Interviewer: How does a small helical binder grip a surface where alanines and leucines lie among charged side chains? That is the problem at this site on a gamma-glutamylcyclotransferase from Alphaproteobacteria.

The target sequence is: MKTYFAYGTLIGTEAMRELAPSAQPVGAMRLEGYELDFAATSREGTGGCWLRPAEGGEVWGMQYQMTDADRESMDAAAGIPERLWVNIPVTLTDLHGNRVETTTYTIPDNPPPHRPTPDYTDKIRNGLATAAGIPADYAASTNRRLDALHGKG

The starting minibinder is: SSEEEKRERLLKRFRKRLEKLVKEAREKLEEGKKSGKADKEEIEELEARFQAFKRIYEKFEENGFEQLNLF

Modelled complex:
């Protein structure tokens, strides 16, 4: 069994299980020192969520547990060997204040900005709306940022 | 241009890697079934691996291996 911190399109269990059918939610968790942002990978036309380093920032998401096979298939899809996304170790804080070690994806090398489609960001909105334990303030703030991204497009 | 050439090489490498993962997982499953040495749990694990990589490959194949932003 492997763990994965989902902070973007895979926050919602339904979305996660489309890629990783064995996935079970462990709980909502907080990652400090980052802000959710959107960037292009090294492959032009490909982009999505990344963790922008930010003093005092935080990112909420859902910790998942899954089979090794499902985790390996996700890594293949994320283009880890091509460095489209990379695995990074992170320390989360759970709802009880406990520290939790896991891994998640980010885009490496201070990537350039990327504007996601509404279809892409709808997955984030749906995940935030269905994930138990995500703070209402975080969900509201994130939705306002997504509205701004699409209101200019 | 050289940027377009780099992008095309990356896409080709990515596609070939996914194809290889599915092929290897299928071959290991078929070898396990034919050998008679793998127990039921081993066969279930080999099947799970094959299905996991096949699922990912099929998602990209449906989109032409170009613009599938899953993450």
């Amino acid at each position: 069994m492997k763990t994965y911190f989902a902070y973007g399109t895979l926050i919602g269990t339904e979305a996660m299980r489309e890629l990783a059918p064995s996935a079970q939610p462990v709980g909502a968790m907080r990652l400090e020192g980052y802000e959710l942002d959107f960037a292009a990978t090294s492959r032009e036309g490909t982009g999505g969520c990344w963790l922008r380093p930010a003093e005092g920032g935080e990112v909420w998401g859902m910790q998942y547990q899954m089979t090794d096979a499902d985790r390996e298939s996700m890594d293949a899809a994320a283009g880890i060997p091509e460095r489209l996304w990379v695995n990074i170790p992170v320390t989360l804080t759970d709802l009880h204040g406990n520290r939790v070690e896991t891994t998640t994806y980010t885009i490496p090398d201070n990537p350039p900005p990327h504007r996601p489609t509404p279809d892409y960001t709808d997955k984030i909105r749906n995940g935030l709306a269905t994930a138990a334990g995500i703070p209402a303030d975080y969900a509201a703030s994130t939705n306002r940022r997504l509205d701004a991204l699409h209101g200019k497009g | 241009s050289s940027e377009e050439e780099k992008r095309e090489r990356l896409l080709k490498r990515f596609r070939k890697r996914l194809e290889k993962l599915v092929k290897e997982a299928r071959e290991k499953l078929e070898e396990g079934k034919k050998s008679g040495k793998a127990d039921k749990e081993e066969i279930e694990e080999l099947e799970a691996r094959f299905q996991a990589f096949k699922r990912i490959y099929e998602k990209f194949e449906e989109n032409g291996f170009e613009q599938l932003n899953l993450f």

Designer: It must cover the nonpolar patches while accommodating the charges, using two helices and a tail. Every structure and outcome here is computed, and none is measured.

Interviewer: The starting design is our reference. What about N to Q at position 69 with F to S at position 71?

Designer: Binder N69 hydrogen-bonds to the target's G47 backbone, while binder F71 nestles among target L10, L19, A77, A78, W85 and Y105. Predicted affinity is lower. Q69 lies against target W85 and Y120, but serine only grazes the pocket. Leaving it unfilled may be the cost, though either mutation could contribute.

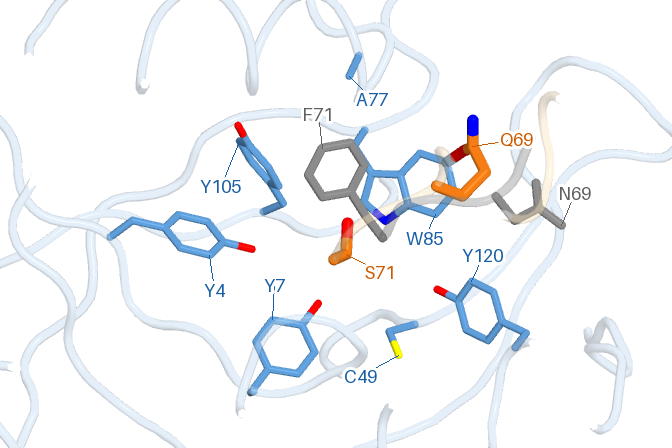
N to Q at position 69 and F to S at position 71 near target W85, Y105 and Y120, with old side chains gray, new ones orange and target residues blue. Here and below, any dashes link polar atoms that lie close in one sampled model; the text goes by what most predictions agree on, which may be fewer bonds.

Interviewer: And F to E at position 14 with F to Y at position 60?

Designer: Binder F14 rests on target G79, and binder F60 on target A77. Computed binding goes down sharply. Y60 keeps its contact and E14 pairs with target R43, but binder R17 loses its salt bridge to target E82. A carboxylate probably substitutes poorly for the ring.

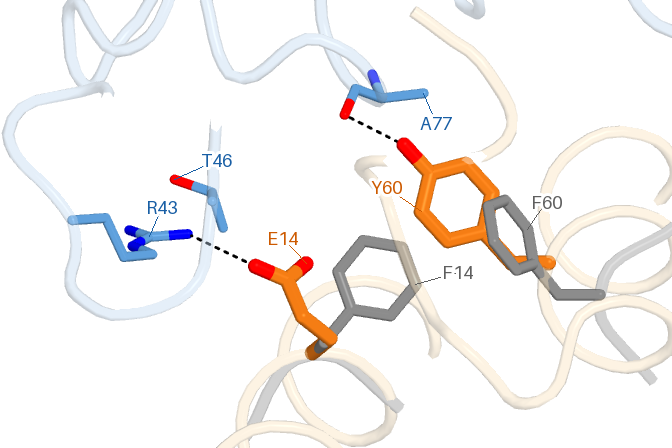
F to E at position 14 and F to Y at position 60, with target R43, T46 and A77.

Interviewer: What does R to S at position 7 do?

Designer: Binder R7, on the first helix, only brushes target R43 and E44. The mutation is favored by the calculation and joins the reference. Serine sits against target E44, and binder F65 gains a backbone hydrogen bond to target R43. Removing a long, positive side chain may let that arginine settle.

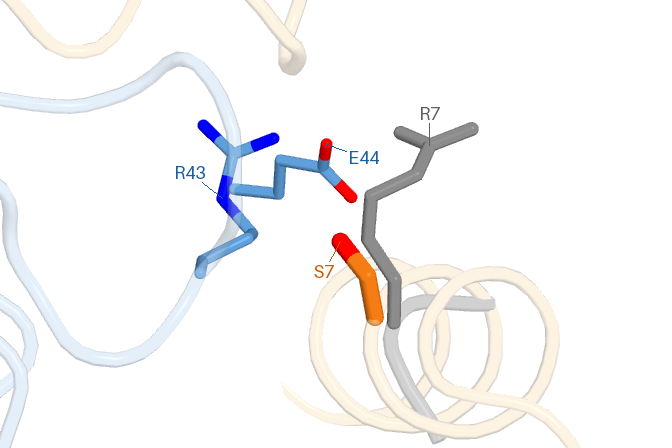
R to S at position 7, beside target R43 and E44.

Interviewer: How about N to P at position 69?

Designer: This tail asparagine leans on target Y120. Predicted affinity is about the same. Proline scarcely reaches target T9 and L19, suggesting the asparagine is dispensable.

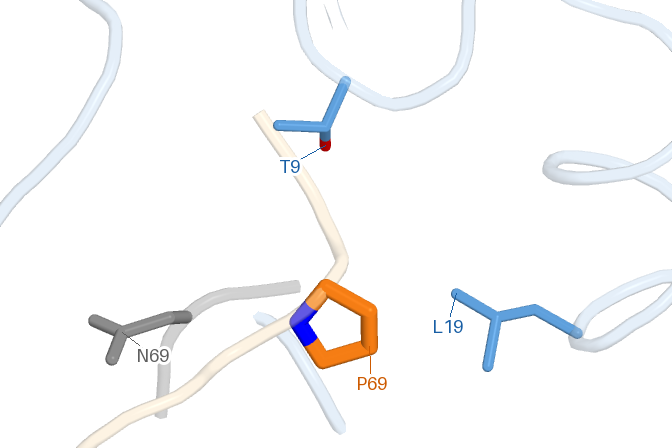
N to P at position 69, with target T9 and L19.

Interviewer: Suppose we combine R to F at position 17 and F to Y at position 65.

Designer: Binder R17 bonds to the target's A76 backbone, lies on P81 and pairs with E82, while the binder's F65 backbone holds target R43. The modelled interaction gets much weaker. F17 touches only target A76, Y65 has no lasting partner, and binder L10 and F14 lose contacts. Losing arginine's polar bonds is a plausible cause, but it isn't isolated.

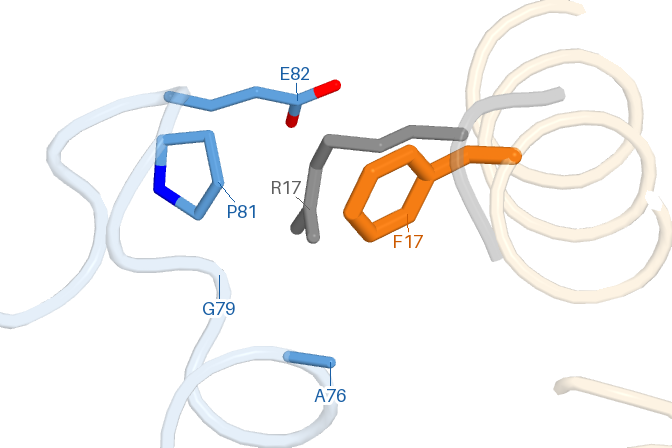
R to F at position 17, with target A76, P81 and E82.

Interviewer: And L to F at position 10?

Designer: Binder L10 meets target R43, E82 and L84. Computed binding holds steady. Phenylalanine covers the same residues, so either hydrophobic shape seems to serve.

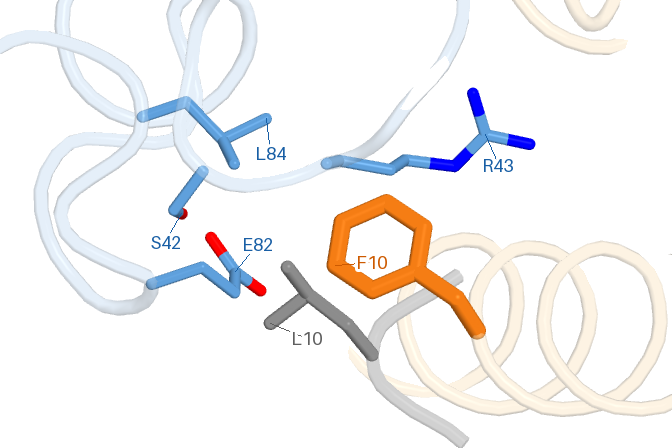
L to F at position 10, with target R43, E82 and L84.

Interviewer: What happens with L to H at position 68?

Designer: This tail leucine skims target R43 and T46. The calculation has no real preference. Histidine hydrogen-bonds to target R43 and the A77 backbone and touches T46, L84 and W85. Those added contacts bring no evident gain.

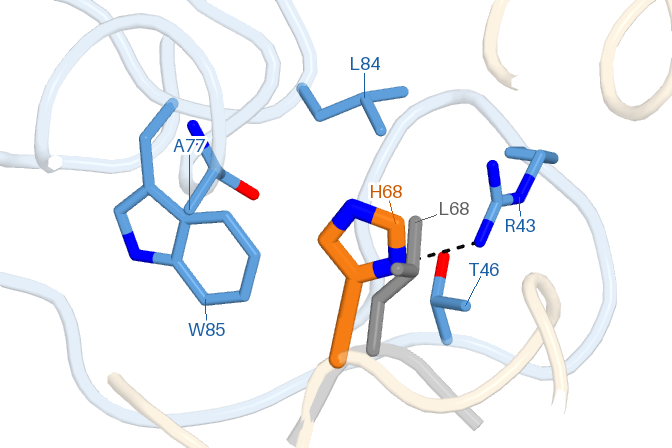
L to H at position 68, with target R43, A77 and W85.

Interviewer: And F to Y at position 53?

Designer: Binder F53, on the second helix, lies across target E72, S73 and A76. Predicted affinity hardly moves. Tyrosine keeps those partners, apparently with room for its hydroxyl.

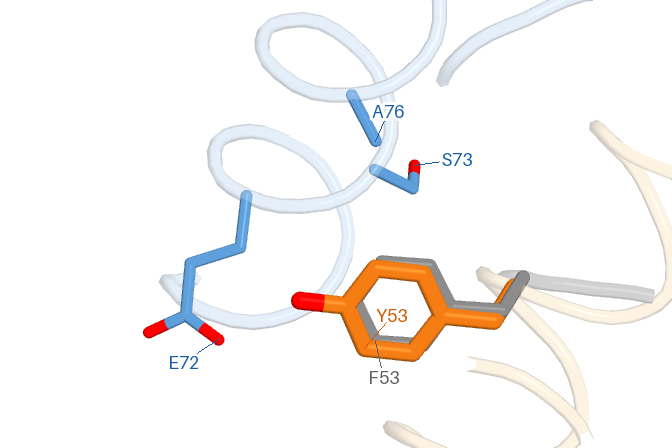
F to Y at position 53, against target E72, S73 and A76.

Interviewer: What about F to W at position 65 with E to D at position 66?

Designer: Both old residues hydrogen-bond to target R43 through their backbones. This is a better predicted binder, and it becomes the reference. D66 keeps its bond, W65 makes little contact, and binder S7 now bonds to target R43 through backbone and side chain. The gain may be indirect, and neither mutation can claim it alone.

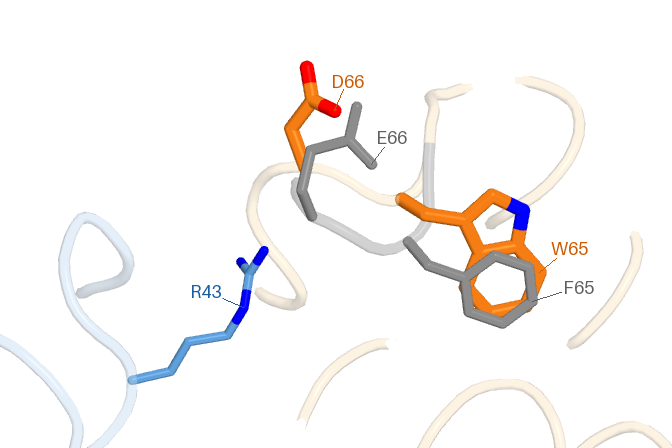
F to W at position 65 and E to D at position 66, near target R43.

Interviewer: Take F to L at position 14 with R to T at position 17.

Designer: Binder F14 now spans target A77, G79, E82 and L84, and binder R17 holds target A76, P81 and E82. The pair is disfavored by the calculation. Both new residues reach only target E82, threonine through a hydrogen bond. They are probably too short to cover this patch.

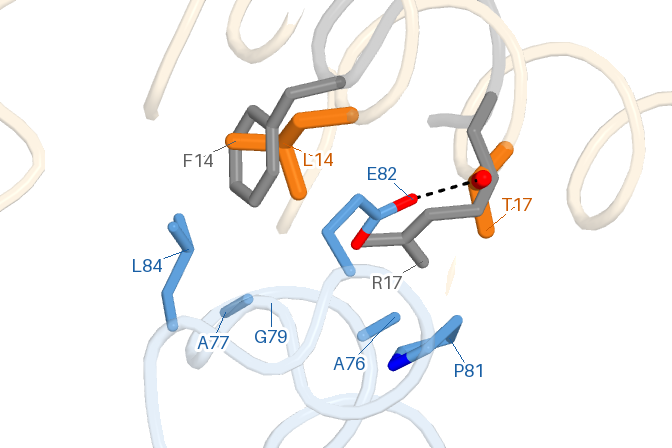
F to L at position 14 and R to T at position 17, with target A76, G79 and E82.

Interviewer: And F to L at position 14 alone?

Designer: That removes the same ring from target A77, G79, E82 and L84 while keeping binder R17. Computed binding goes down. Leucine retains only target E82, and binder S7 loses its bonds to target R43. Being hydrophobic seems insufficient here without the ring's breadth.

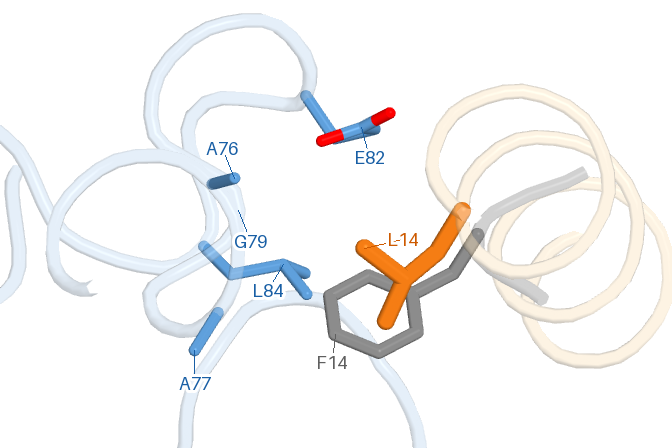
F to L at position 14, with target A77, G79, E82 and L84.

Interviewer: How do I to V at position 56 and E to N at position 58 fare?

Designer: Binder I56 contacts target L19, S73 and A77, while binder E58 has no regular partner. The modelled interaction is essentially unchanged. Valine gives up target L19, apparently at little cost, and N58 stays unengaged.

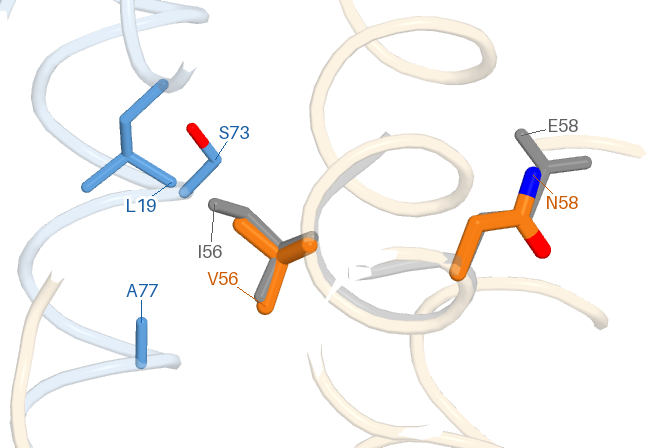
I to V at position 56 and E to N at position 58, with target L19, S73 and A77.

Interviewer: And S to T at position 2?

Designer: Binder S2 makes no sustained target contact. Predicted affinity stays level. Threonine makes none either, which probably explains it.

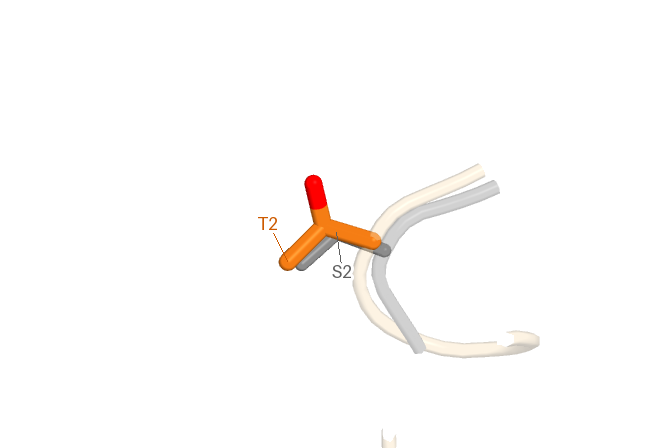
S to T at position 2, with no target residue close enough to draw.

Interviewer: What about A to F at position 52 with D to T at position 66?

Designer: Binder A52 sits against target A69, and the binder's D66 backbone holds target R43. This is a far poorer predicted binder. The pose shifts, F52 lands on target L19, S73 and A77, and binder positions 7 and 66 lose their bonds to target R43. The ring may force the helix to move, though threonine could share responsibility.

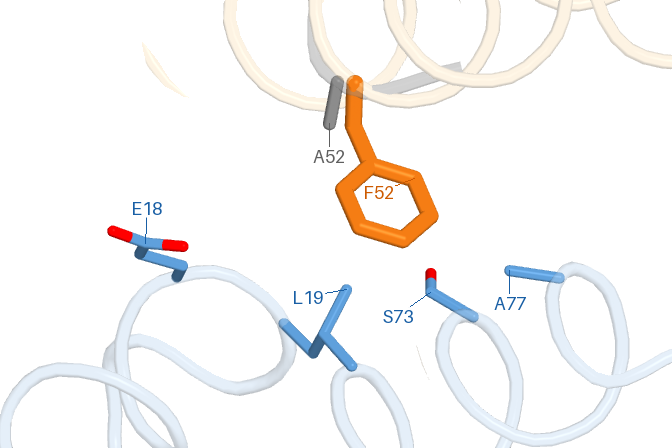
A to F at position 52, with target L19, S73 and A77.

Interviewer: And L to V at position 21?

Designer: Binder L21 just grazes target A76. Computed binding is much as before. Valine loses that contact, which was presumably marginal.

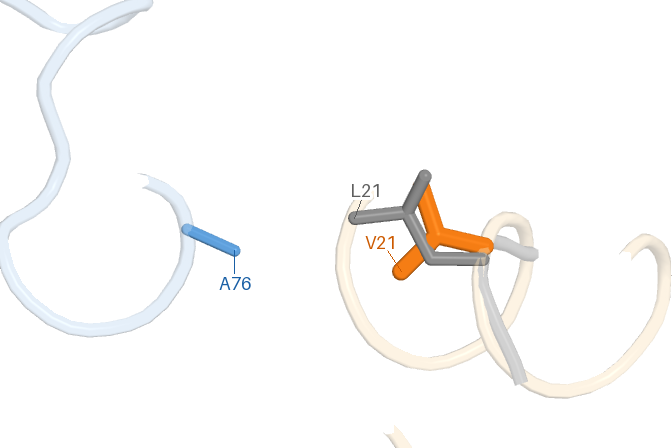
L to V at position 21, near target A76.

Interviewer: Consider A to N at position 52 with F to V at position 71.

Designer: Binder A52 touches target A69, and binder F71 occupies the pocket of target L10, M74, A77, A78 and Y105. Predicted affinity is comparable. N52 hydrogen-bonds to target D70, which loses its salt bridge to binder R55. Valine still meets target L10, A78 and Y105, and adds W85. A smaller nonpolar group may suffice, unless the mutations offset each other.

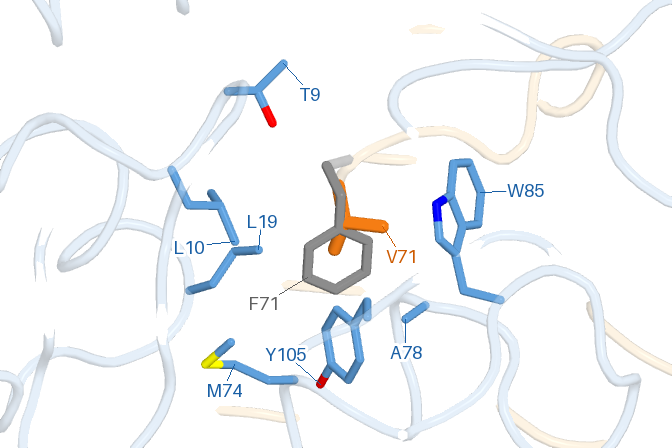
F to V at position 71, among target L10, A78, W85 and Y105.

Interviewer: What does L to K at position 70 do?

Designer: Binder L70 rests on target L19. The modelled interaction gets weaker. Lysine lies against target Y120 instead, binder I56 also leaves target L19, and binder K59 loses its salt bridge to target E18. The leucine probably holds a hydrophobic cluster together.

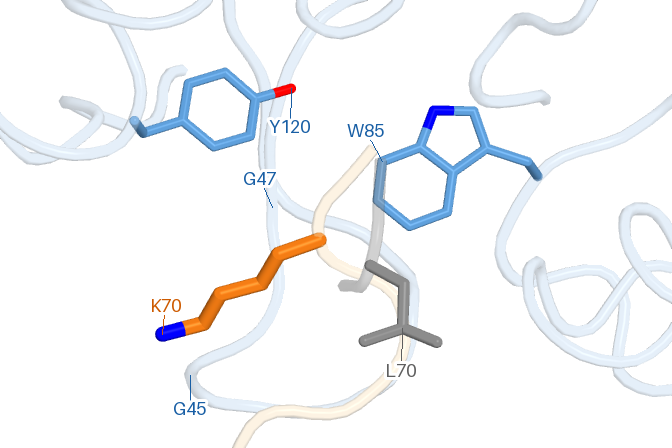
L to K at position 70, with target G47, W85 and Y120.

Interviewer: And A to G at position 52 with I to V at position 56?

Designer: Binder A52 meets target A69, and binder I56 meets target L19, S73 and A77. The calculation finds little difference. Glycine makes almost no contact, and valine keeps target S73 and A77. This face seems to tolerate trimming.

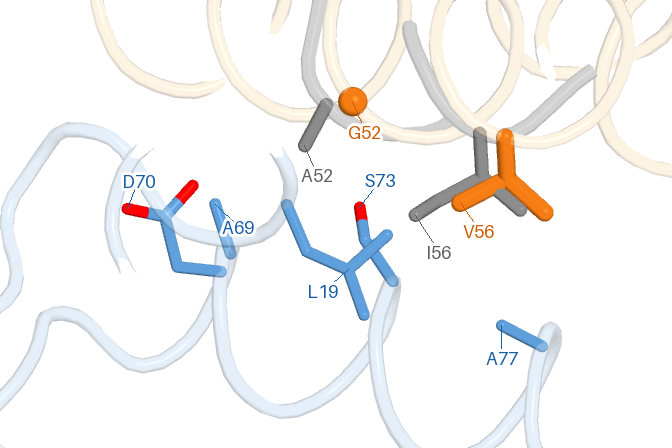
A to G at position 52 and I to V at position 56, with target L19, A69 and S73.

Interviewer: Which design comes out best overall?

Designer: The one carrying R to S at position 7, F to W at position 65 and E to D at position 66. Its predicted affinity is higher than the starting design's, and its interface is modelled with confidence.

Its sequence is: SSEEEKSERLLKRFRKRLEKLVKEAREKLEEGKKSGKADKEEIEELEARFQAFKRIYEKFEENGWDQLNLF

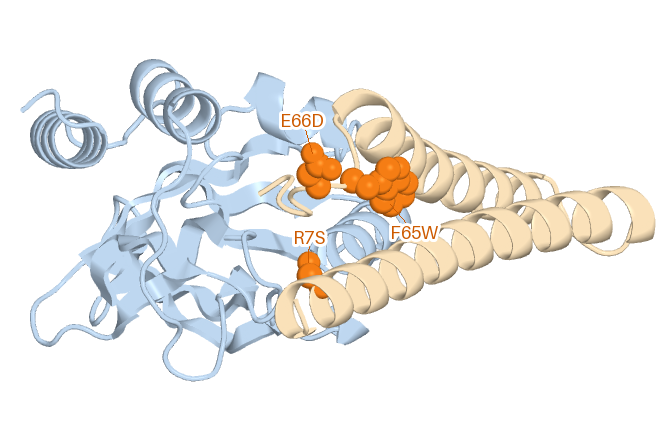
The final complex, with the target pale blue, the binder pale orange and side chains that differ from the start as orange spheres.

Interviewer: So what does this target want from a binder?

Designer: On the binder's first helix, the predictions favor serine over arginine at position 7, a hydrophobic residue at 10 and phenylalanine at 14. Arginine at 17, paired with target E82, looks worth keeping, though it never changes alone. On the second helix, they are consistent with a modest side chain at 52, a ring at 53 and a branched nonpolar residue at 56, flanked by salt bridges to target E18, D70 and E72. In the tail, they favor W65 with D66, leucine at 70 and a nonpolar residue filling the pocket at 71.

They argue against shrinking binder position 14 or putting lysine at 70. Less certainly, since these come in paired mutations, they disfavor a charge at 14, a ring at 52 and serine at 71.